The target is a bacterial DUF1858 domain-containing protein, or possibly one domain of it. Its site combines helical surfaces with a cysteine-containing loop, and the binder is a 125-residue nanobody.

Target sequence: MKKKKIEISLESNIMEIIENYPEAIEVFVEYNLPCVGCSAARYESIKDIVAEFGIDGDELIGKIKEGIN

Starting nanobody: QVQLQESGGGLVQAGGSLRLSCAASGRTDDVIEYGWFRQAPGKEREFVATIAVRNGRAYYTDSVKGRFTISRDNAKNTVYLQMNSLKPDDTAVYYCAAIEVIRTGGRVSGIEEYWGQGTQVTVSS

The two are predicted to dock like this:
């Protein structure tokens, strides 16, 4: 997998994160989030997901950054 | 490989109910999510409902909330869509889908999407 550097923040596009860092899928699964594959079109950004499910956005982003290293 | 087979479609009058089934077979150990999608003639396929394997959490498109229920029987590896208060606008081919995580060296490297052949639901006025 080619490691394209993208900024990971609340505004980050979820599909773009998954395309560049498939490892992030495990984090979304850990949080039981329905935002991968064919269901991902409902949510554009991390902000949308954290708002919908009441999740700590900074914690989620931290976990994603941890998994991609 | 995951194979999906839908059943339970048919013709029903408006206000009626149907229960769709989706039997999953093959290697399902890494499937993380199942869903139902539908496609009406001349329209793009649209999301209806999804259920997470790990905790059973379900999500629905707005137009079916309160009327449709997705559920899963883990022992039978079968996903259901209970459709109540059906409307003519619900007429479509309904597809079951599964999302499998793909691993390389024990790490997630991608996903694979699997689709059934579809089952026709026709709601008459």
């Amino acid at each position: 997998m080619k490691k394209k550097k993208i900024e990971i923040s609340l505004e980050s596009n979820i599909m773009e994160i998954i395309e560049n860092y498939p490892e992030a899928i495990e984090v979304f699964v850990e949080y039981n989030l329905p935002c991968v594959g064919c269901s991902a079109a409902r949510y554009e950004s991390i902000k949308d997901i954290v708002a919908e499910f009441g999740i700590d956005g900074d914690e989620l982003i931290g976990k994603i950054k941890e998994g991609i290293n | 490989q995951v194979q999906l087979q839908e059943s339970g479609g048919g013709l029903v009058q408006a206000g009626g109910s149907l229960r769709l089934s989706c039997a999953a077979s093959g290697r399902t150990d890494d499937v993380i999510e199942y869903g139902w999608f539908r496609q009406a003639p001349g329209k793009e396929r649209e999301f209806v409902a999804t259920i997470a394997v790990r905790n059973g959490r379900a999500y629905y498109t707005d137009s079916v909330k309160g009327r449709f229920t997705i559920s899963r029987d883990n022992a039978k590896n079968t996903v259901y869509l209970q459709m109540n208060s059906l409307k003519p606008d619900d007429t479509a081919v309904y597809y079951c889908a599964a999302i499998e995580v793909i691993r390389t060296g024990g790490r997630v490297s991608g996903i694979e999407e699997y689709w059934g052949q579809g089952t026709q639901v026709t709601v008459s006025s």

Nothing here is measured in a lab: structures and outcomes alike are computed. Numbering is sequential along each chain, with no antibody scheme. Each step mutates the best design so far, which initially sets CDR1, CDR2 and framework residues around the target's N32 to S39 loop, while CDR3 also reaches the preceding helix.

## Step 1: Positions 54 and 103

The mutations are R to K at position 54 and R to N at position 103. R54 hydrogen-bonds to the backbone of target V29 and E30, and R103 forms a salt bridge with target E26. Provided both mutations are present, the binder's predicted hold stays about the same, and they are not kept. Those bonds vanish, but binder R107 now pairs with target E26, which may compensate.

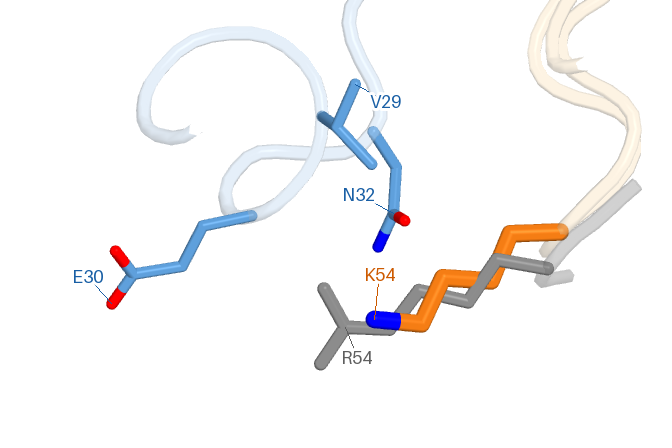
R to K at position 54 near target V29, E30 and N32, with the old side chain gray, the new one orange and the target blue. Dashes in these pictures mark polar contacts in a single prediction; the text counts only contacts that most of the models share.

## Step 2: Positions 57 and 59

CDR2 takes R to K at position 57 and Y to E at position 59. R57 grazes target Y31, N32 and F53, while Y59 rests against target P34, R42 and F53. The model says the pair weakens the interface. It cannot place this variant reliably, so contacts offer no explanation.

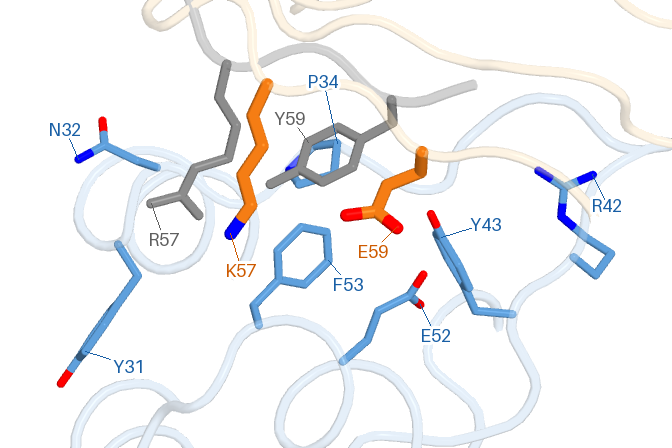
Y to E at position 59 and R to K at position 57, near target P34, R42 and F53.

## Step 3: Positions 99 and 108

CDR3 takes I to T at position 99 and V to A at position 108. I99 lies against target G37 and C38, and V108 against target I25 and E26. Under these mutations, predicted affinity rises, and both carry forward. T99 still meets target G37, A108 keeps both partners, and binder E33 gains a hydrogen bond to the target's V36 backbone. Smaller side chains may let the surfaces settle together.

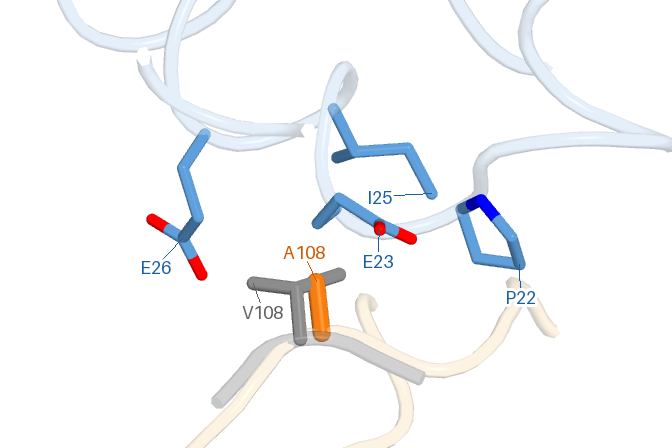
V to A at position 108, beside target I25 and E26.

## Step 4: Positions 57, 101 and 111

Next come R to I at position 57, V to I at position 101 and I to L at position 111. R57 now hydrogen-bonds to the target's Y31 backbone and leans on its P34 and F53. V101 touches target I25, and I111 target G37. This variant is predicted to perform worse than the best design so far. I101 and L111 both reach target I25, but I57 loses the arginine's contacts, one possible cause.

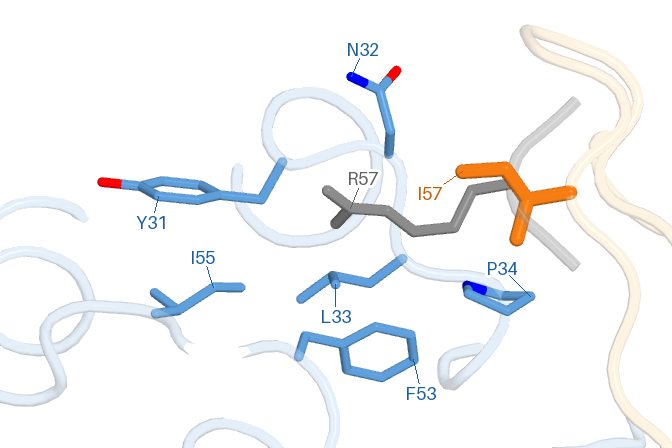
R to I at position 57, near target Y31, P34 and F53.

## Step 5: Isoleucine at 57

Here R to I at position 57 comes alone, replacing the arginine that meets target Y31, P34 and F53. With it present, the binder's hold is expected to loosen. I57 finds no stable partner, suggesting that a short, branched, neutral side chain suits this spot poorly.

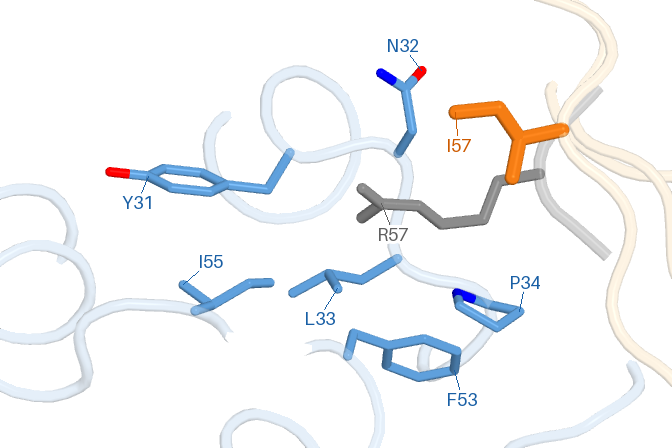
R to I at position 57, beside target Y31, N32 and P34.

## Step 6: Phenylalanine at 57

The mutation R to F at position 57 replaces the same arginine, by target Y31, P34 and F53, with an aromatic ring. The model says it weakens the interface. F57 makes no lasting contact, so hydrophobic bulk seems a poor substitute for a flexible, charged chain.

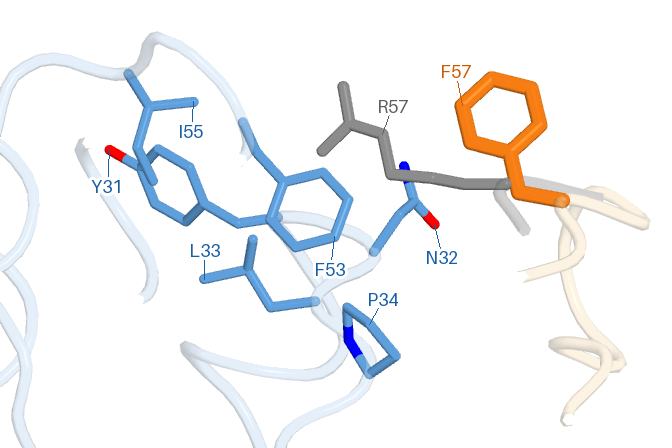
R to F at position 57, near target Y31, P34 and F53.

## Step 7: Position 55

In CDR2, N to G at position 55 removes a side chain resting on target N32. Under this mutation, computed affinity moves upward, and G55 is kept. It only skims that asparagine, while binder A52 gains contact with target P34, and binder R54 with target E30. Glycine's backbone freedom may help CDR2 seat itself.

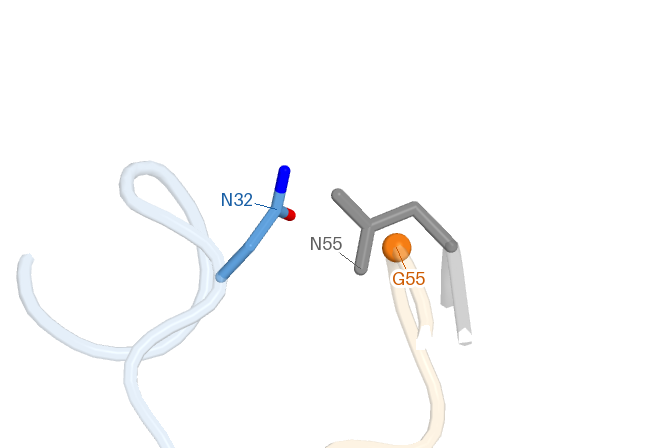
N to G at position 55, beside target N32.

## Step 8: Positions 50, 59 and 109

This step combines T to L at position 50, Y to D at position 59 and S to T at position 109. T50 touches target P34 and S39, Y59 hydrogen-bonds to target E44 and touches its E52, and S109 grazes target P22. The variant is predicted to fare worse than the best design so far. D59 gains a salt bridge with target R42 but sits near target E52, where repulsion may outweigh the gain.

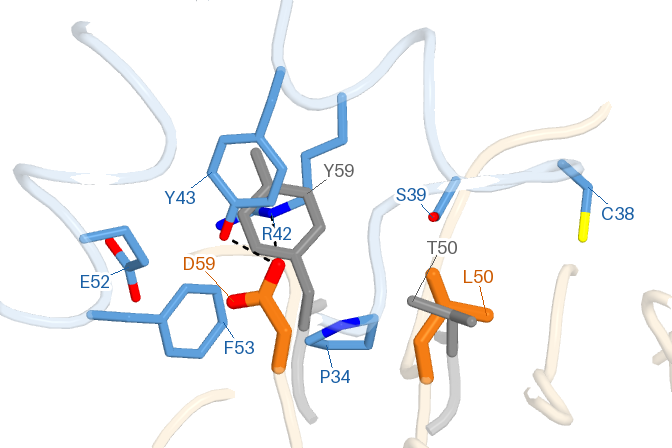
Y to D at position 59 and T to L at position 50, near target P34, R42 and E52.

## Step 9: Positions 57, 109 and 111

The mutations are R to K at position 57, S to G at position 109 and I to Q at position 111. R57 engages target Y31, N32, P34 and F53, while the other two only brush the target. With all three present, the predicted hold is about unchanged, and none is kept. K57 still lies across target P34 and F53 without the backbone hydrogen bond, so length and positive charge may matter more than that bond.

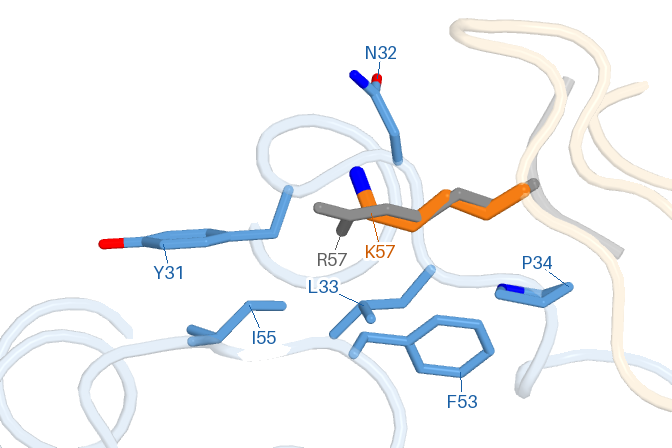
R to K at position 57, near target Y31, P34 and F53.

## Step 10: Positions 57 and 113

Now R to I at position 57 joins E to L at position 113. R57 meets target Y31, N32, P34 and F53, and E113 hydrogen-bonds to the target's C38 backbone. The model says the pair weakens the interface. Both positions lose their hydrogen bonds but stay in contact, with L113 against target G37 and C38. Given step 5, I57 is the likelier cause.

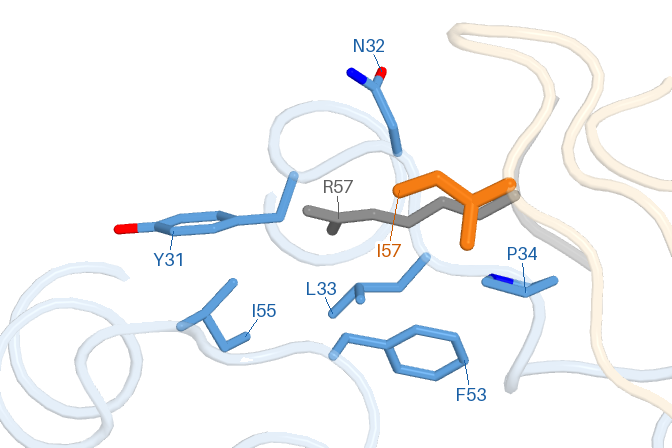
R to I at position 57, among target N32, P34 and F53.

## Step 11: Positions 35 and 57

Here G to S at position 35 accompanies R to I at position 57. Binder G35 skims target C38, and R57 bonds to the target's Y31 backbone. Under these mutations, modelled affinity falls. S35 finds no steady partner, and I57 touches target N32, P34 and F53, suggesting that packing alone cannot replace arginine.

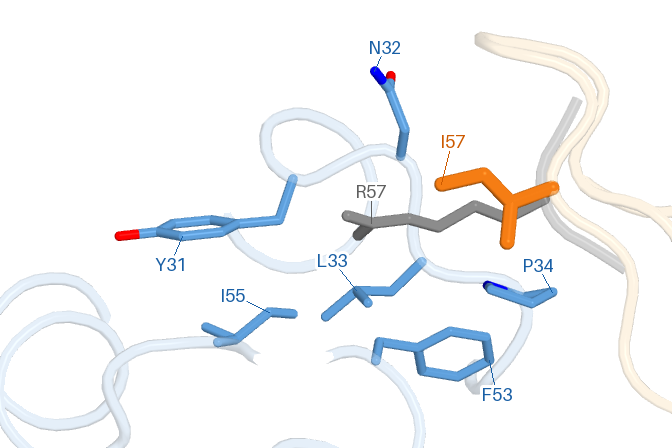
R to I at position 57, near target Y31, N32 and F53.

## Step 12: Positions 58, 59 and 108

The mutations are A to R at position 58, Y to E at position 59 and A to G at position 108. A58 brushes target P34 and F53, Y59 meets target E44 and E52, and A108 sits on target I25 and E26. This variant is predicted to perform far worse than the best design so far. No reliable pose emerges, so repulsion between E59 and the target's glutamates is only a guess.

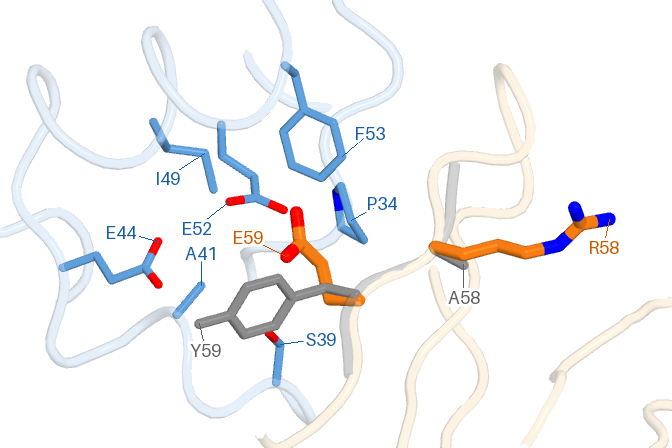
Y to E at position 59 and A to R at position 58, laid onto the earlier design's pose near target E44, E52 and F53.

## Step 13: Positions 33, 34 and 57

Next are E to L at position 33, Y to W at position 34 and R to L at position 57. E33 hydrogen-bonds to the backbone of target C35, V36 and G37, Y34 grazes target C38, and R57 bonds to target Y31. With these present, the binder's hold is expected to loosen greatly. The pose is uncertain, but leucine side chains cannot make those hydrogen bonds, a plausible reason.

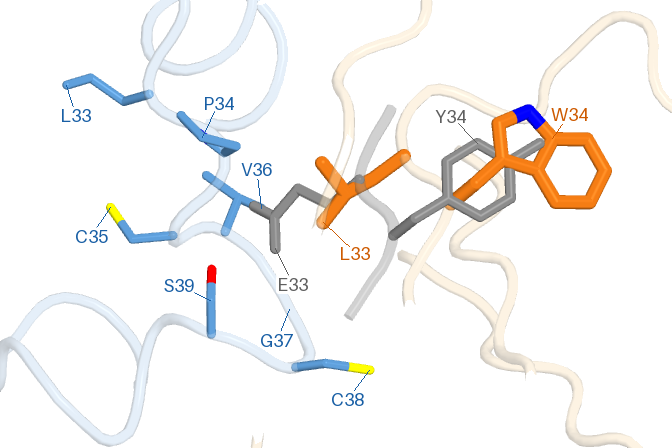
E to L at position 33 and Y to W at position 34, by target C35, V36, G37 and C38.

## Step 14: Positions 54 and 113

This step pairs R to N at position 54 with E to S at position 113. R54 lies against target E30 and N32, and E113 touches and hydrogen-bonds to target C38. The model says the interface weakens. N54 only skims target N32 and S113 has no stable contact, so both may be too short.

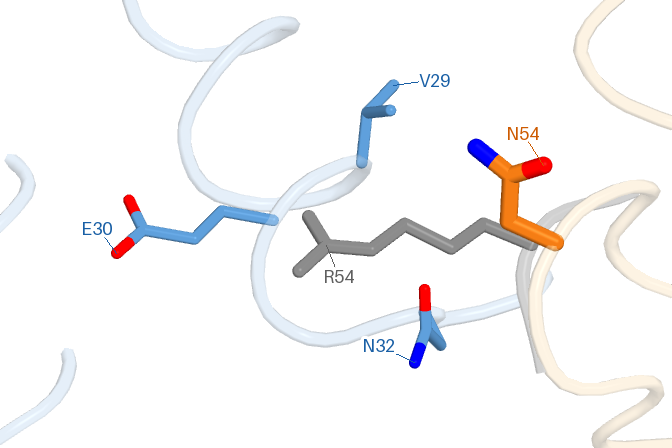
R to N at position 54, near target V29, E30 and N32.

## Step 15: Positions 57, 108 and 109

The mutations are R to I at position 57, A to P at position 108 and S to A at position 109. R57 bonds to target Y31, A108 touches target I25 and E26, and S109 brushes target P22. Under this trio, predicted affinity drops sharply. Their packing persists, but the hydrogen bonds to target Y31 and, from binder R107, to target G67 disappear. Proline may strain CDR3, adding to the cost of I57.

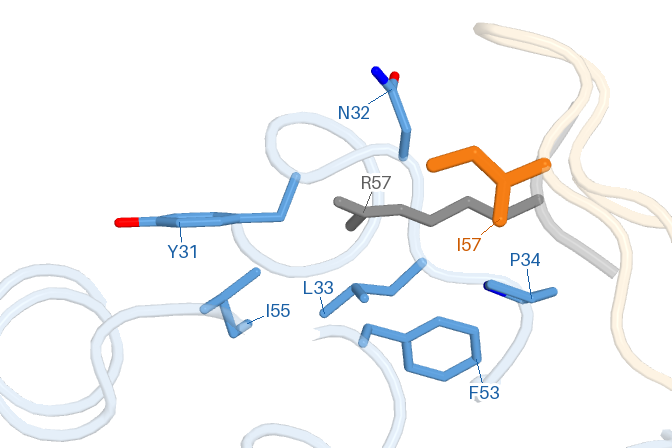
R to I at position 57, near target Y31, P34 and I55.

## Step 16: Position 111

The lone mutation I to L at position 111 reshapes a side chain that grazes target I25, V36 and G37. The variant is predicted to do worse than the best design so far. L111 presses on target I18, I25 and V36, but binder F47 and T50 lose target S39, and binder R107 loses target G67. Closer local packing may shift the rest of the nanobody.

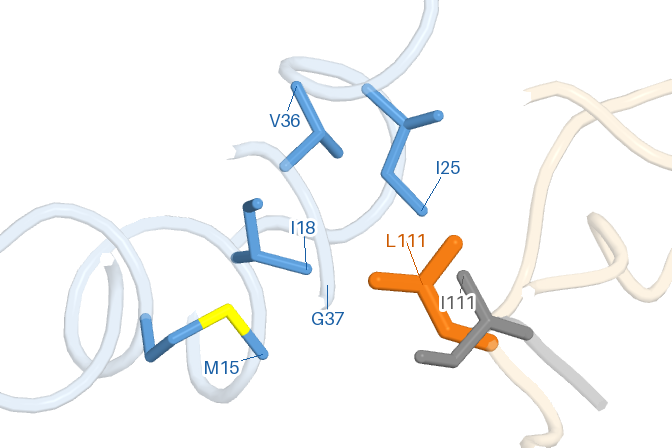
I to L at position 111, beside target I18, I25 and V36.

## Step 17: Positions 34, 101 and 113

This step brings Y to G at position 34, V to I at position 101 and E to L at position 113. Y34 skims target C38, V101 skims target I25, and E113 bonds to the target's C38 backbone. With all three present, the predicted hold tightens, and they carry forward. I101 settles on target I25, L113 covers target G37 and C38, and binder E33 and T50 gain hydrogen bonds to the target's C38 backbone. Removing tyrosine may make room, though no single mutation can be credited.

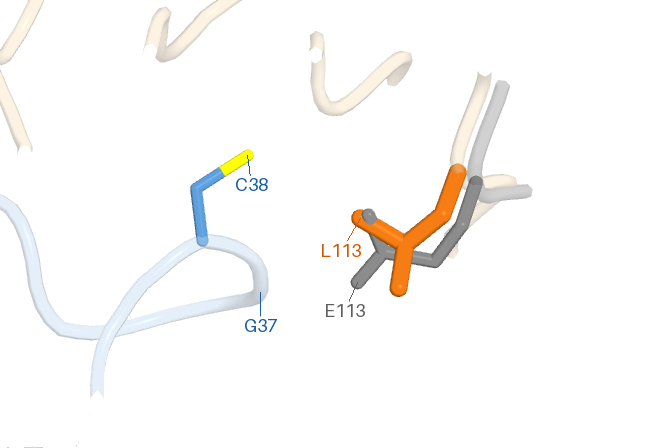
E to L at position 113, beside target G37 and C38.

## Step 18: Positions 34 and 58

The mutations are G to S at position 34 and A to T at position 58. G34 brushes target C38, and A58 target P34 and F53. The model says the pair greatly weakens the interface. Both new residues remain marginal contacts, while binder T50 loses its bond to target C38 and binder E33 its packing against target V36. Added bulk may disturb neighbors, but the contacts don't explain so large a drop.

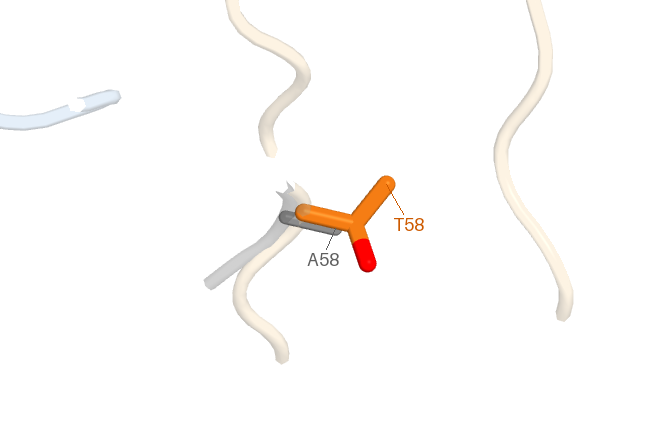
A to T at position 58, with no target residue close enough to draw.

## What this target wants

The best design overall comes from step 17 and carries G34, G55, T99, I101, A108 and L113. It is predicted to bind far better than the start, with moderate confidence in its modelled interface.

Final nanobody: QVQLQESGGGLVQAGGSLRLSCAASGRTDDVIEGGWFRQAPGKEREFVATIAVRGGRAYYTDSVKGRFTISRDNAKNTVYLQMNSLKPDDTAVYYCAATEIIRTGGRASGIELYWGQGTQVTVSS

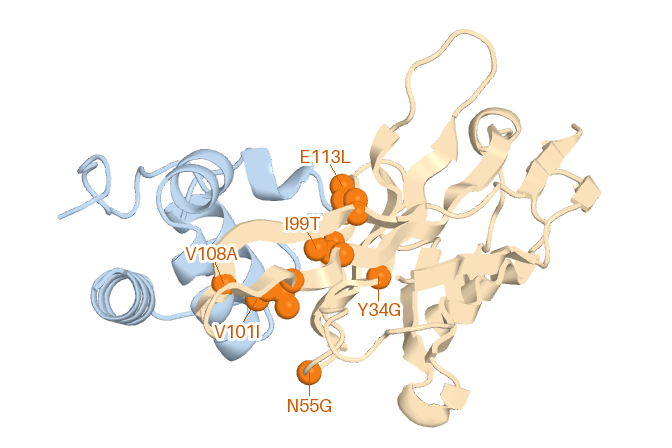
The final complex, with the target pale blue, the binder pale orange and side chains that differ from the start as orange spheres.

The predictions favor a binder that grips the backbone of the target's C35 to C38 stretch with polar side chains: glutamate at binder position 33, supported by threonines at 50 and 99. Hydrophobic binder residues F37, F47 and L113 surround target C38. Along the helix, binder I101 meets target I25, and binder R103 and R107 pair with target E26 and E23, although R103 appears replaceable.

In CDR2, they favor a long, positively charged side chain at 57, across target P34 and F53, with glycine at 55 and tyrosine at 59. Small residues at binder positions 34, 58 and 108 also belong to the favored design, though those positions change only alongside others.

The clearest things to avoid, by these predictions, are isoleucine or phenylalanine at 57 and leucine at 111, each unfavorable alone. Combinations with an acid at 59, leucine at 33, or glycine or proline at 108 also fare poorly.